Interviewer: The target is sex-regulated protein janus-B (janB) from Drosophila pseudoobscura pseudoobscura: MKILNCFSLIGQCAKPILRTYTSPAADLLKLPRVDIKEGKLRYLLLSVYIHGETKHARTVVRGWNTDSHDDIYYKNVRAMEKLGLCTKCLGGGKMDNDESARKIKIHGSCKTFGAANHHKTKEILLSSSKYKNFNITVKK

The starting antibody Fv, numbered sequentially along each chain, is: VH: EVQLVESGGGLVKPGGSLRLSCAASGFTFSDYSMSWVRQTPEKRLEWVAYISYGGSYTYFPDSVQGRFTISRDNAKNSLYLQMNSLRAEDTAVYYCARYEWGDWEGFDYWGQGTTVTVSS VL: DIVMTQTPLSLSVTPGQPASISCKSSQSLLDSDGKTYLYWYLQKPGQSPQLLIYEVSNRFSGVPDRFSGSGSGTDFTLKISRVEAEDVGVYYCMQGTHFPWTFGGGTKVEIK

Backbone model:
Amino acid sequence: MKILNCFSLIGQCAKPILRTYTSPAADLLKLPRVDIKEGKLRYLLLSVYIHGETKHARTVVRGWNTDSHDDIYYKNVRAMEKLGLCTKCLGGGKMDNDESARKIKIHGSCKTFGAANHHKTKEILLSSSKYKNFNITVKK
Amino acid sequence: EVQLVESGGGLVKPGGSLRLSCAASGFTFSDYSMSWVRQTPEKRLEWVAYISYGGSYTYFPDSVQGRFTISRDNAKNSLYLQMNSLRAEDTAVYYCARYEWGDWEGFDYWGQGTTVTVSS
Amino acid sequence: DIVMTQTPLSLSVTPGQPASISCKSSQSLLDSDGKTYLYWYLQKPGQSPQLLIYEVSNRFSGVPDRFSGSGSGTDFTLKISRVEAEDVGVYYCMQGTHFPWTFGGGTKVEIK
């Protein structure tokens, strides 16, 4: 996996506007707040920000059908680095996402990063168009 | 009292099909994911299917993937296992089991089992 | 697939004496969530399996305190402090950390 700097697609056009290059700030705003699969998931709560600019961090939820929370973390770190973004894990847990029942159950922790604030995760899910009408419960 | 009652077992030839049922009572069926677990004549236990509480997703081991289908009807408190392309090694007692999920998870209650025999 | 190896295959115990059953997994059962999904089930003669222990050491509701579980990583033990006649049957360990979920081969416990 290689991180490429922005290409100048037009010789001297780098001065005014690069149509094929997006700034890290624009990429940060375009990130989905929620990207979760259906199933028995491991999930992470991640803070994503421009290197050195943590005050404009965006908190995102990532839930995947994988064997380890570390897999989720490194996949997201690599993806964010390609966009010029840093990632900090705010903790993790488990989800059971049954979309036919429109229900999500959340609990647990991640050994490496600790337990996420599951109520924050619920708030983020309910703010999304796909999950706003789901019954979302935080389990003990 | 949690009760799970399996039915539909029988004798079937290799390559045949059979549908098992599990009737649930004593709990809110639609709150629980469910599984089928089988016990071979050698008394080995093997997990064979999982279905989520709403039925939206399923899991299978490779040994039955593509041959078995799990389904549920929450209005009837019923769980089903459709077994196709049966093989001699599918001969077993088939249990339905309730899967608890929360601050702990796992199979907490099992039915009495129904016997499937696959032989020529 | 995770192989679960139980020893001994059978155990003959004088009533009131302790019993110990070993379960070893081919890989660590420690999940990335920090929990270890190791279970013990008892199948009494003519009955279906019943849950005794979940997550290594927690007794399921109604299970007597003479049953205890311990272990970590790949090595786990079920102990019965004083075997009673109602404890006869086949004991199975199971792992729930890695798909597919797998069981040990069973340990038959008898009274002599």
């Amino acid at each position: 996996m290689k991180i490429l700097n922005c290409f100048s697609l037009i010789g001297q056009c780098a001065k005014p506007i690069l149509r094929t290059y997006t700034s890290p700030a624009a990429d940060l705003l375009k990130l989905p707040r929620v990207d979760i699969k259906e199933g028995k998931l491991r999930y992470l709560l991640l803070s994503v920000y421009i290197h050195g600019e943590t005050k404009h961090a965006r908190t995102v939820v990532r839930g995947w059908n994988t064997d380890s929370h570390d897999d989720i973390y490194y996949k997201n770190v690599r993806a964010m680095e390609k966009l010029g973004l840093c990632t900090k894990c705010l903790g993790g847990g488990k989800m059971d996402n049954d979309e036919s029942a429109r229900k999500i159950k959340i609990h647990g922790s991640c050994k490496t990063f600790g337990a996420a604030n599951h109520h924050k995760t619920k708030e983020i899910l309910l703010s999304s168009s796909k999950y706003k009408n789901f019954n979302i419960t935080v389990k003990k | 009292e949690v009760q799970l009652v399996e039915s539909g077992g029988g004798l079937v030839k290799p390559g045949g099909s059979l549908r098992l049922s599990c009737a649930a009572s004593g709990f809110t069926f639609s709150d629980y994911s469910m599984s089928w677990v089988r016990q071979t004549p050698e008394k080995r236990l093997e997990w064979v299917a999982y279905i989520s509480y709403g039925g939206s997703y399923t899991y299978f081991p490779d040994s039955v993937q593509g041959r078995f289908t799990i389904s549920r009807d929450n209005a009837k408190n019923s769980l089903y296992l459709q077994m196709n392309s049966l093989r001699a090694e599918d001969t077993a007692v088939y249990y339905c089991a309730r899967y608890e999920w929360g601050d702990w998870e796992g199979f907490d209650y099992w039915g009495q089992g129904t016997t499937v025999t696959v032989s020529s | 697939d995770i192989v679960m190896t139980q020893t001994p295959l059978s155990l003959s115990v004088t009533p009131g004496q302790p019993a110990s059953i070993s379960c070893k997994s081919s890989q660590s059962l420690l999940d990335s969530d920090g929990k270890t999904y190791l279970y013990w089930y008892l199948q009494k003669p003519g009955q279906s399996p019943q849950l005794l222990i979940y997550e290594v050491s927690n007794r399921f509701s109604g299970v007597p305190d003479r049953f205890s579980g311990s272990g970590s990583g790949t090595d786990f033990t079920l102990k019965i402090s004083r075997v009673e006649a109602e404890d006869v049957g086949v004991y199975y360990c199971m792992q729930g950390t890695h798909f597919p979920w797998t069981f040990g081969g069973g340990t038959k416990v008898e009274i002599k």

Designer: All structures and outcomes here are computed predictions, and none has been tested by experiment.

Interviewer: The first step pairs heavy D103E with heavy G106A. What happens?

Designer: Predicted binding is about the same, so the starting design remains the baseline. In CDR-H3, heavy Asp103 only grazes target His107 and Lys140, while the longer glutamate forms a salt bridge with target Lys139. Heavy Glu105, however, loses its bridge to target Lys40, one of the losses that may offset the gain. Heavy position 106 makes no lasting contact either way.

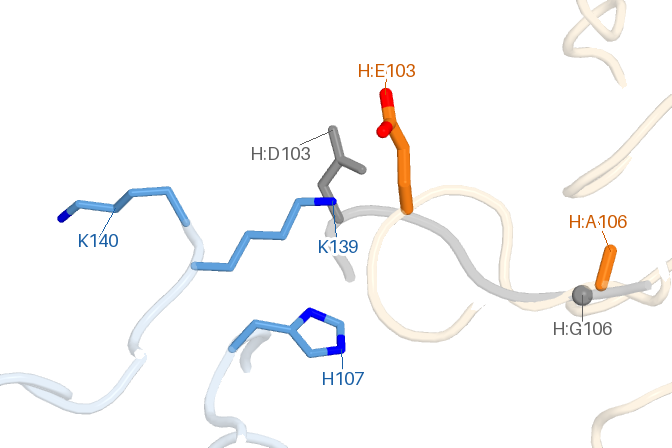
Heavy D103E and G106A with target His107, Lys139 and Lys140, showing old side chains in gray, new ones in orange and target residues in blue. The close-ups each come from a single predicted structure, whose polar contacts are dashed; some don't hold up in repeat predictions, and the text doesn't count them.

Interviewer: What about heavy W104Y with light Y39N?

Designer: The pair is expected to bind much like the baseline and is set aside. Neither position holds on to the target before or after. Elsewhere, heavy Asp31 gains a salt bridge to target Lys103, while heavy Glu105 loses one to target Lys94.

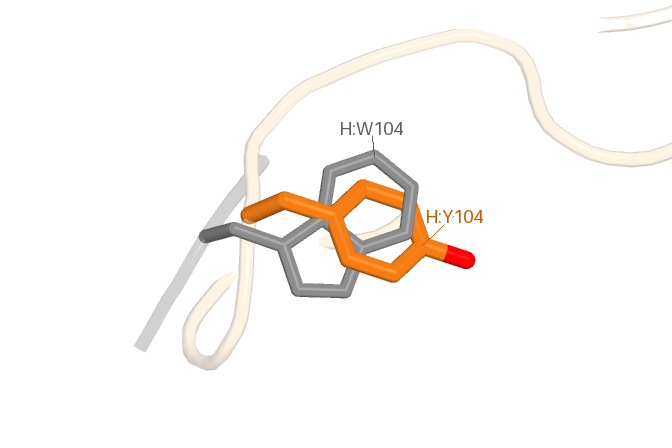
Heavy W104Y, with no target residue near enough to draw.

Interviewer: And heavy Y53K, in CDR-H2?

Designer: That design is predicted to bind far more weakly, so the tyrosine stays. It lies against target Asp96, Asp98, Ala101, Lys103 and Lys105, and hydrogen-bonds to the backbones of Asp96 and Lys103. With lysine, the antibody cannot be placed reliably. Despite the nearby aspartates, a flexible positive chain seems a poor substitute for the ring and its hydroxyl.

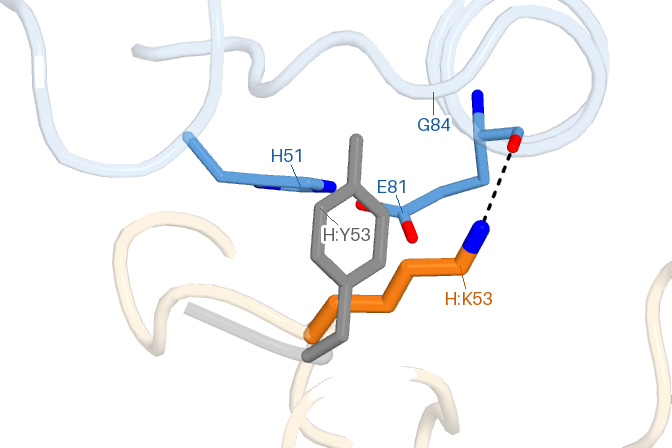
Heavy Y53K, with the old binder overlaid on the new pose, and target His51, Glu81 and Gly84.

Interviewer: How do light G96S and T97E fare in CDR-L3?

Designer: They give what is expected to be a stronger binder, which becomes the baseline. Light Thr97 hardly reaches target Arg42, whereas glutamate has the length and charge to form a salt bridge with it. Light position 96 has no stable contact in either form. The bridge is a plausible cause, but the edits come together and other contacts shift too.

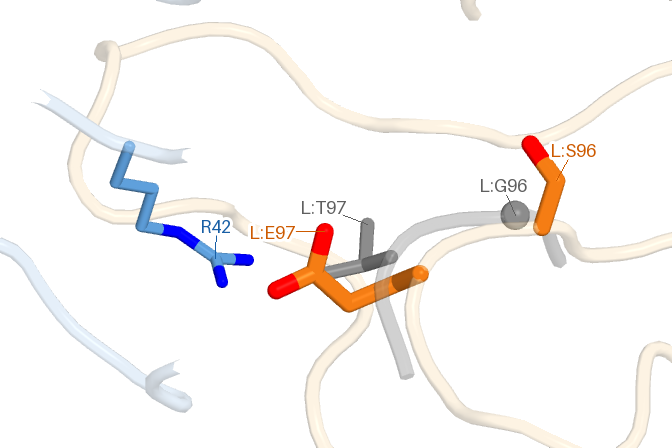
Light T97E and G96S with target Arg42.

Interviewer: What does light Y39N do alone?

Designer: It leaves predicted binding essentially unchanged, and the baseline stands. Neither side chain engages the target from this CDR-L1 position, though heavy Tyr59 loses a hydrogen bond to the backbone of target Lys40.

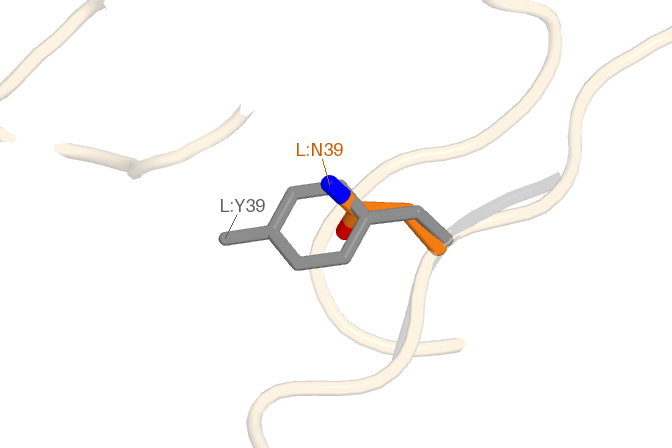
Light Y39N, with no target residue within drawing range.

Interviewer: This step combines heavy D103E, W104L and G106A. What is the result?

Designer: The design is expected to be neither stronger nor weaker, so it is not adopted. Heavy Glu103 merely brushes target His107, as the aspartate does, and the other two positions stay out of steady contact. Heavy Tyr59 gains packing against target Lys40, while heavy Trp101 loses it against target Lys94.

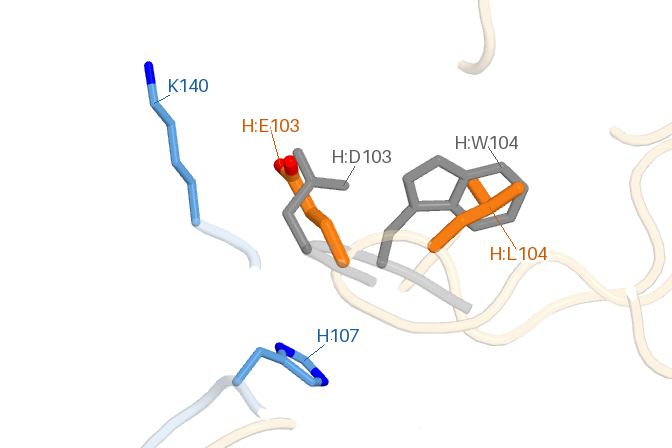
Heavy D103E and W104L with target His107 and Lys140.

Interviewer: What comes of heavy Y57H with heavy W101L?

Designer: A much weaker binder is expected, and both edits are dropped. Heavy Tyr57 rests on target Glu38, Gly39 and Lys40 and hydrogen-bonds to target Asp96. Heavy Trp101 spreads across the target's strands, covering Lys94 to Asp96, Lys105 to His107, and Lys139. The edited antibody has no dependable pose. Smaller side chains probably cannot cover those surfaces, although the two effects cannot be separated.

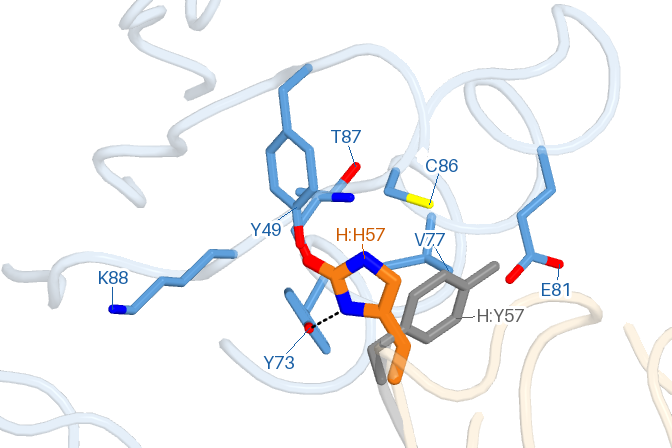
Heavy Y57H, with the old binder overlaid on the new pose, and target Tyr49, Tyr73, Val77, Glu81, Cys86, Thr87 and Lys88.

Interviewer: And heavy W104L by itself?

Designer: This version is predicted to bind more tightly and becomes the baseline. Neither tryptophan nor leucine keeps contact with the target, so the effect looks indirect. Heavy Glu100 gains a salt bridge to target Lys139, heavy Tyr59 settles against target Lys40, and heavy Trp101 trades target Lys94, Met95 and Asp96 for Thr137. CDR-H3 may be resettling in a way that depends on its other residues, since the same leucine brings no gain alongside heavy D103E and G106A.

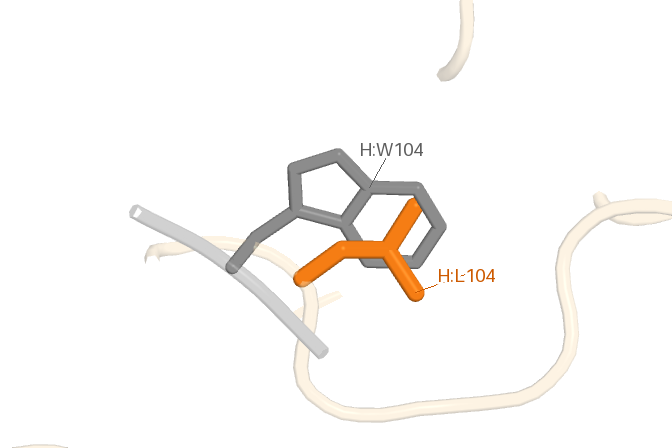
Heavy W104L, with no target residue close enough to show.

Interviewer: What happens with light H98R in CDR-L3?

Designer: Predicted binding hardly moves, so the histidine stays. It has no regular target contact, while arginine forms a salt bridge with target Asp67 and a hydrogen bond to its backbone. But arginine also brings positive charge close to target Arg42, and that repulsion may cancel the benefit.

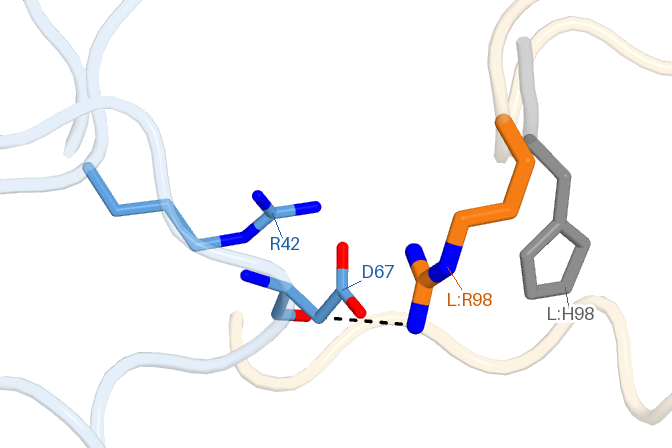
Light H98R with target Arg42 and Asp67.

Interviewer: How about heavy S52E in CDR-H2?

Designer: With that edit the antibody is predicted to bind much more weakly, and the baseline holds. Heavy Ser52 hydrogen-bonds to target Asp98, and with glutamate no trustworthy pose emerges. A longer, negative side chain would probably crowd and repel that aspartate.

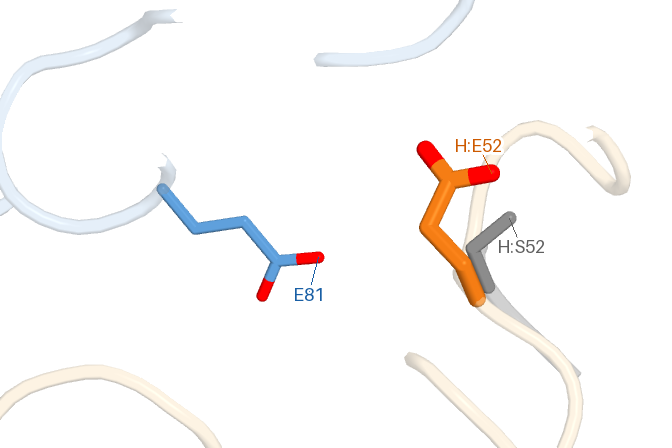
Heavy S52E, with the old binder overlaid on the new pose, and target Glu81.

Interviewer: What does the step with light K35R, Y39N and F99Y give?

Designer: It is expected to be a slightly stronger binder, and all three edits join the baseline. None of the old residues has a steady contact. Now light Arg35 skims target His107 and light Tyr99 skims target Lys40, while light Asn39 stays clear. Heavy Trp101 gives up target Thr137 and regains Lys94, Met95 and Asp96. That may help, but no single edit can take the credit.

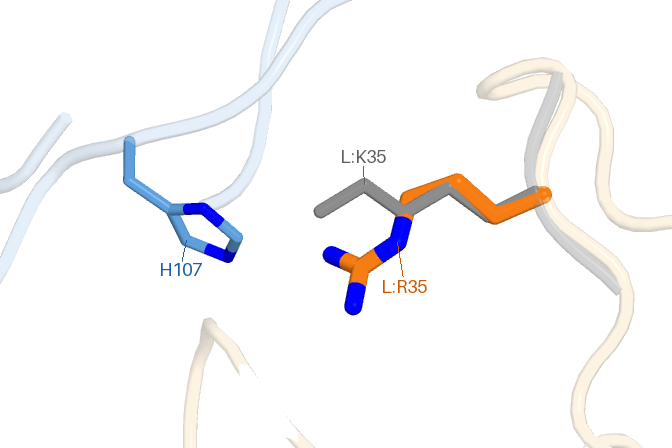
Light K35R with target His107.

Interviewer: And heavy G54Y, back in CDR-H2?

Designer: It is predicted to bind far more weakly, so glycine is retained. The tyrosine keeps the backbone hydrogen bond to target Asp98 and adds packing against target Ala101. However, neighbouring heavy Tyr53 loses its hold on target Asp96, and heavy Asp31 loses its hydrogen bond to target Lys105. The added bulk seems to disturb a closely fitted loop.

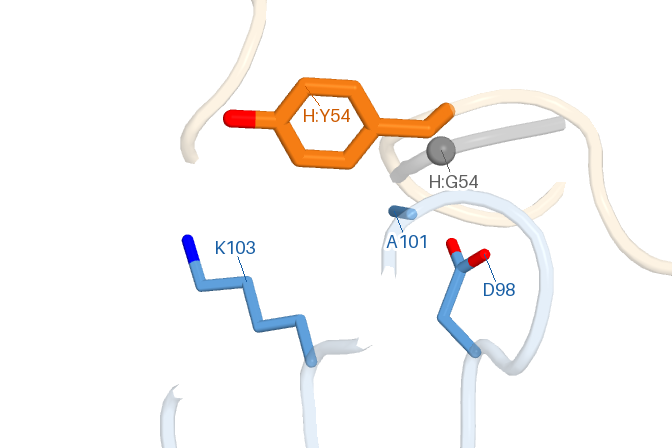
Heavy G54Y with target Asp98, Ala101 and Lys103.

Interviewer: What do heavy D103E and G106A do on this baseline?

Designer: Expected binding is much the same, and they are not kept. Heavy position 103 goes from no lasting contact to a glancing one with target His107, and heavy position 106 still makes none.

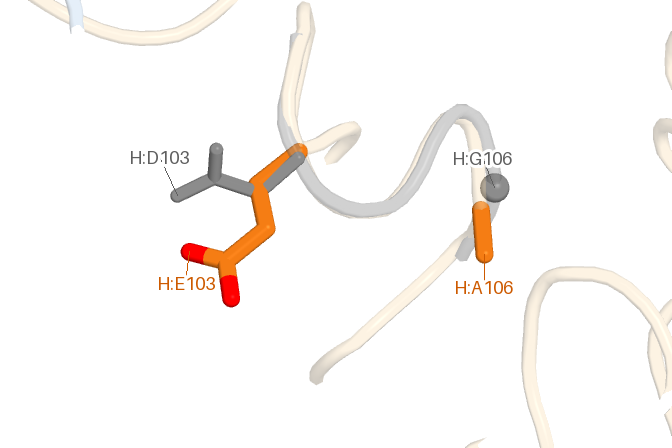
Heavy D103E and G106A, with no target residue near enough to draw.

Interviewer: And heavy D103E and G106A together with light H98R?

Designer: No real change in binding is predicted, so the baseline stays. The heavy edits again add only a faint touch on target His107. Light Arg98, unlike histidine, pairs with target Asp67, but again sits near the like charge of target Arg42.

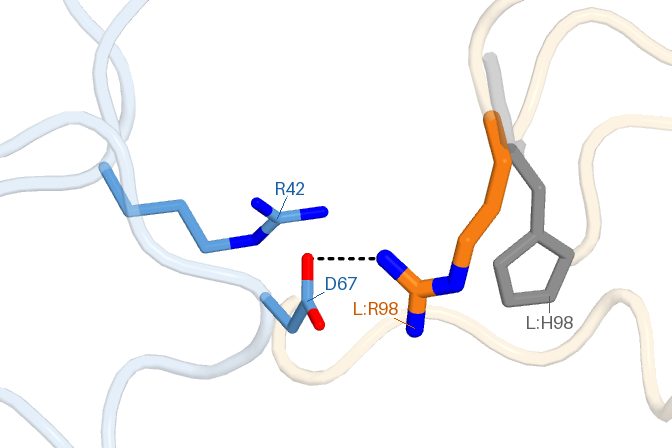
Light H98R with target Arg42 and Asp67.

Interviewer: Which design is best overall?

Designer: The one carrying heavy W104L and light K35R, Y39N, G96S, T97E and F99Y. It is predicted to bind far more tightly than the start, with a confidently modelled interface. Its sequence is: VH: EVQLVESGGGLVKPGGSLRLSCAASGFTFSDYSMSWVRQTPEKRLEWVAYISYGGSYTYFPDSVQGRFTISRDNAKNSLYLQMNSLRAEDTAVYYCARYEWGDLEGFDYWGQGTTVTVSS VL: DIVMTQTPLSLSVTPGQPASISCKSSQSLLDSDGRTYLNWYLQKPGQSPQLLIYEVSNRFSGVPDRFSGSGSGTDFTLKISRVEAEDVGVYYCMQSEHYPWTFGGGTKVEIK

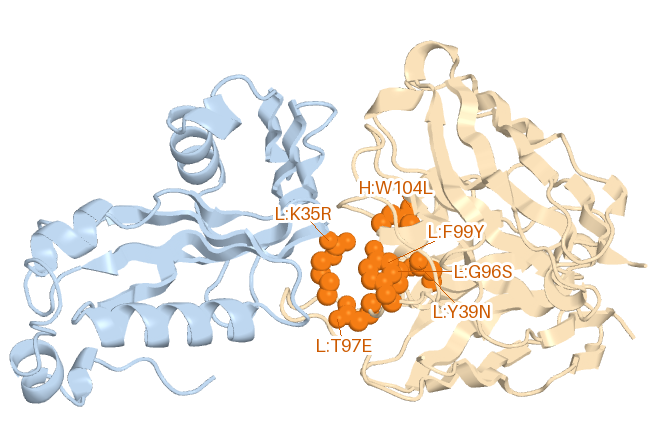
The whole final complex, with the target in pale blue, the binder in pale orange and side chains that differ from the start as orange spheres.

Interviewer: What does this target want from a binder?

Designer: The predictions favor large aromatics at heavy Tyr53, Tyr57 and Trp101, covering the surface around target Asp96, and small residues at heavy Ser52 and Gly54, hydrogen-bonding to target Asp98. They also favor acidic partners for the target's basic residues: light Glu97 and Asp31 for Arg42, light Asp31 and Asp33 for Lys94, heavy Glu100 for Lys139, and heavy Glu105 for Lys40. Away from direct contact, leucine suits heavy position 104 when heavy Asp103 and Gly106 are retained.

They argue against replacing those aromatics or putting bulk or negative charge beside target Asp98. An extra salt bridge offers little predicted benefit when it comes with the loss of another or with a like charge nearby.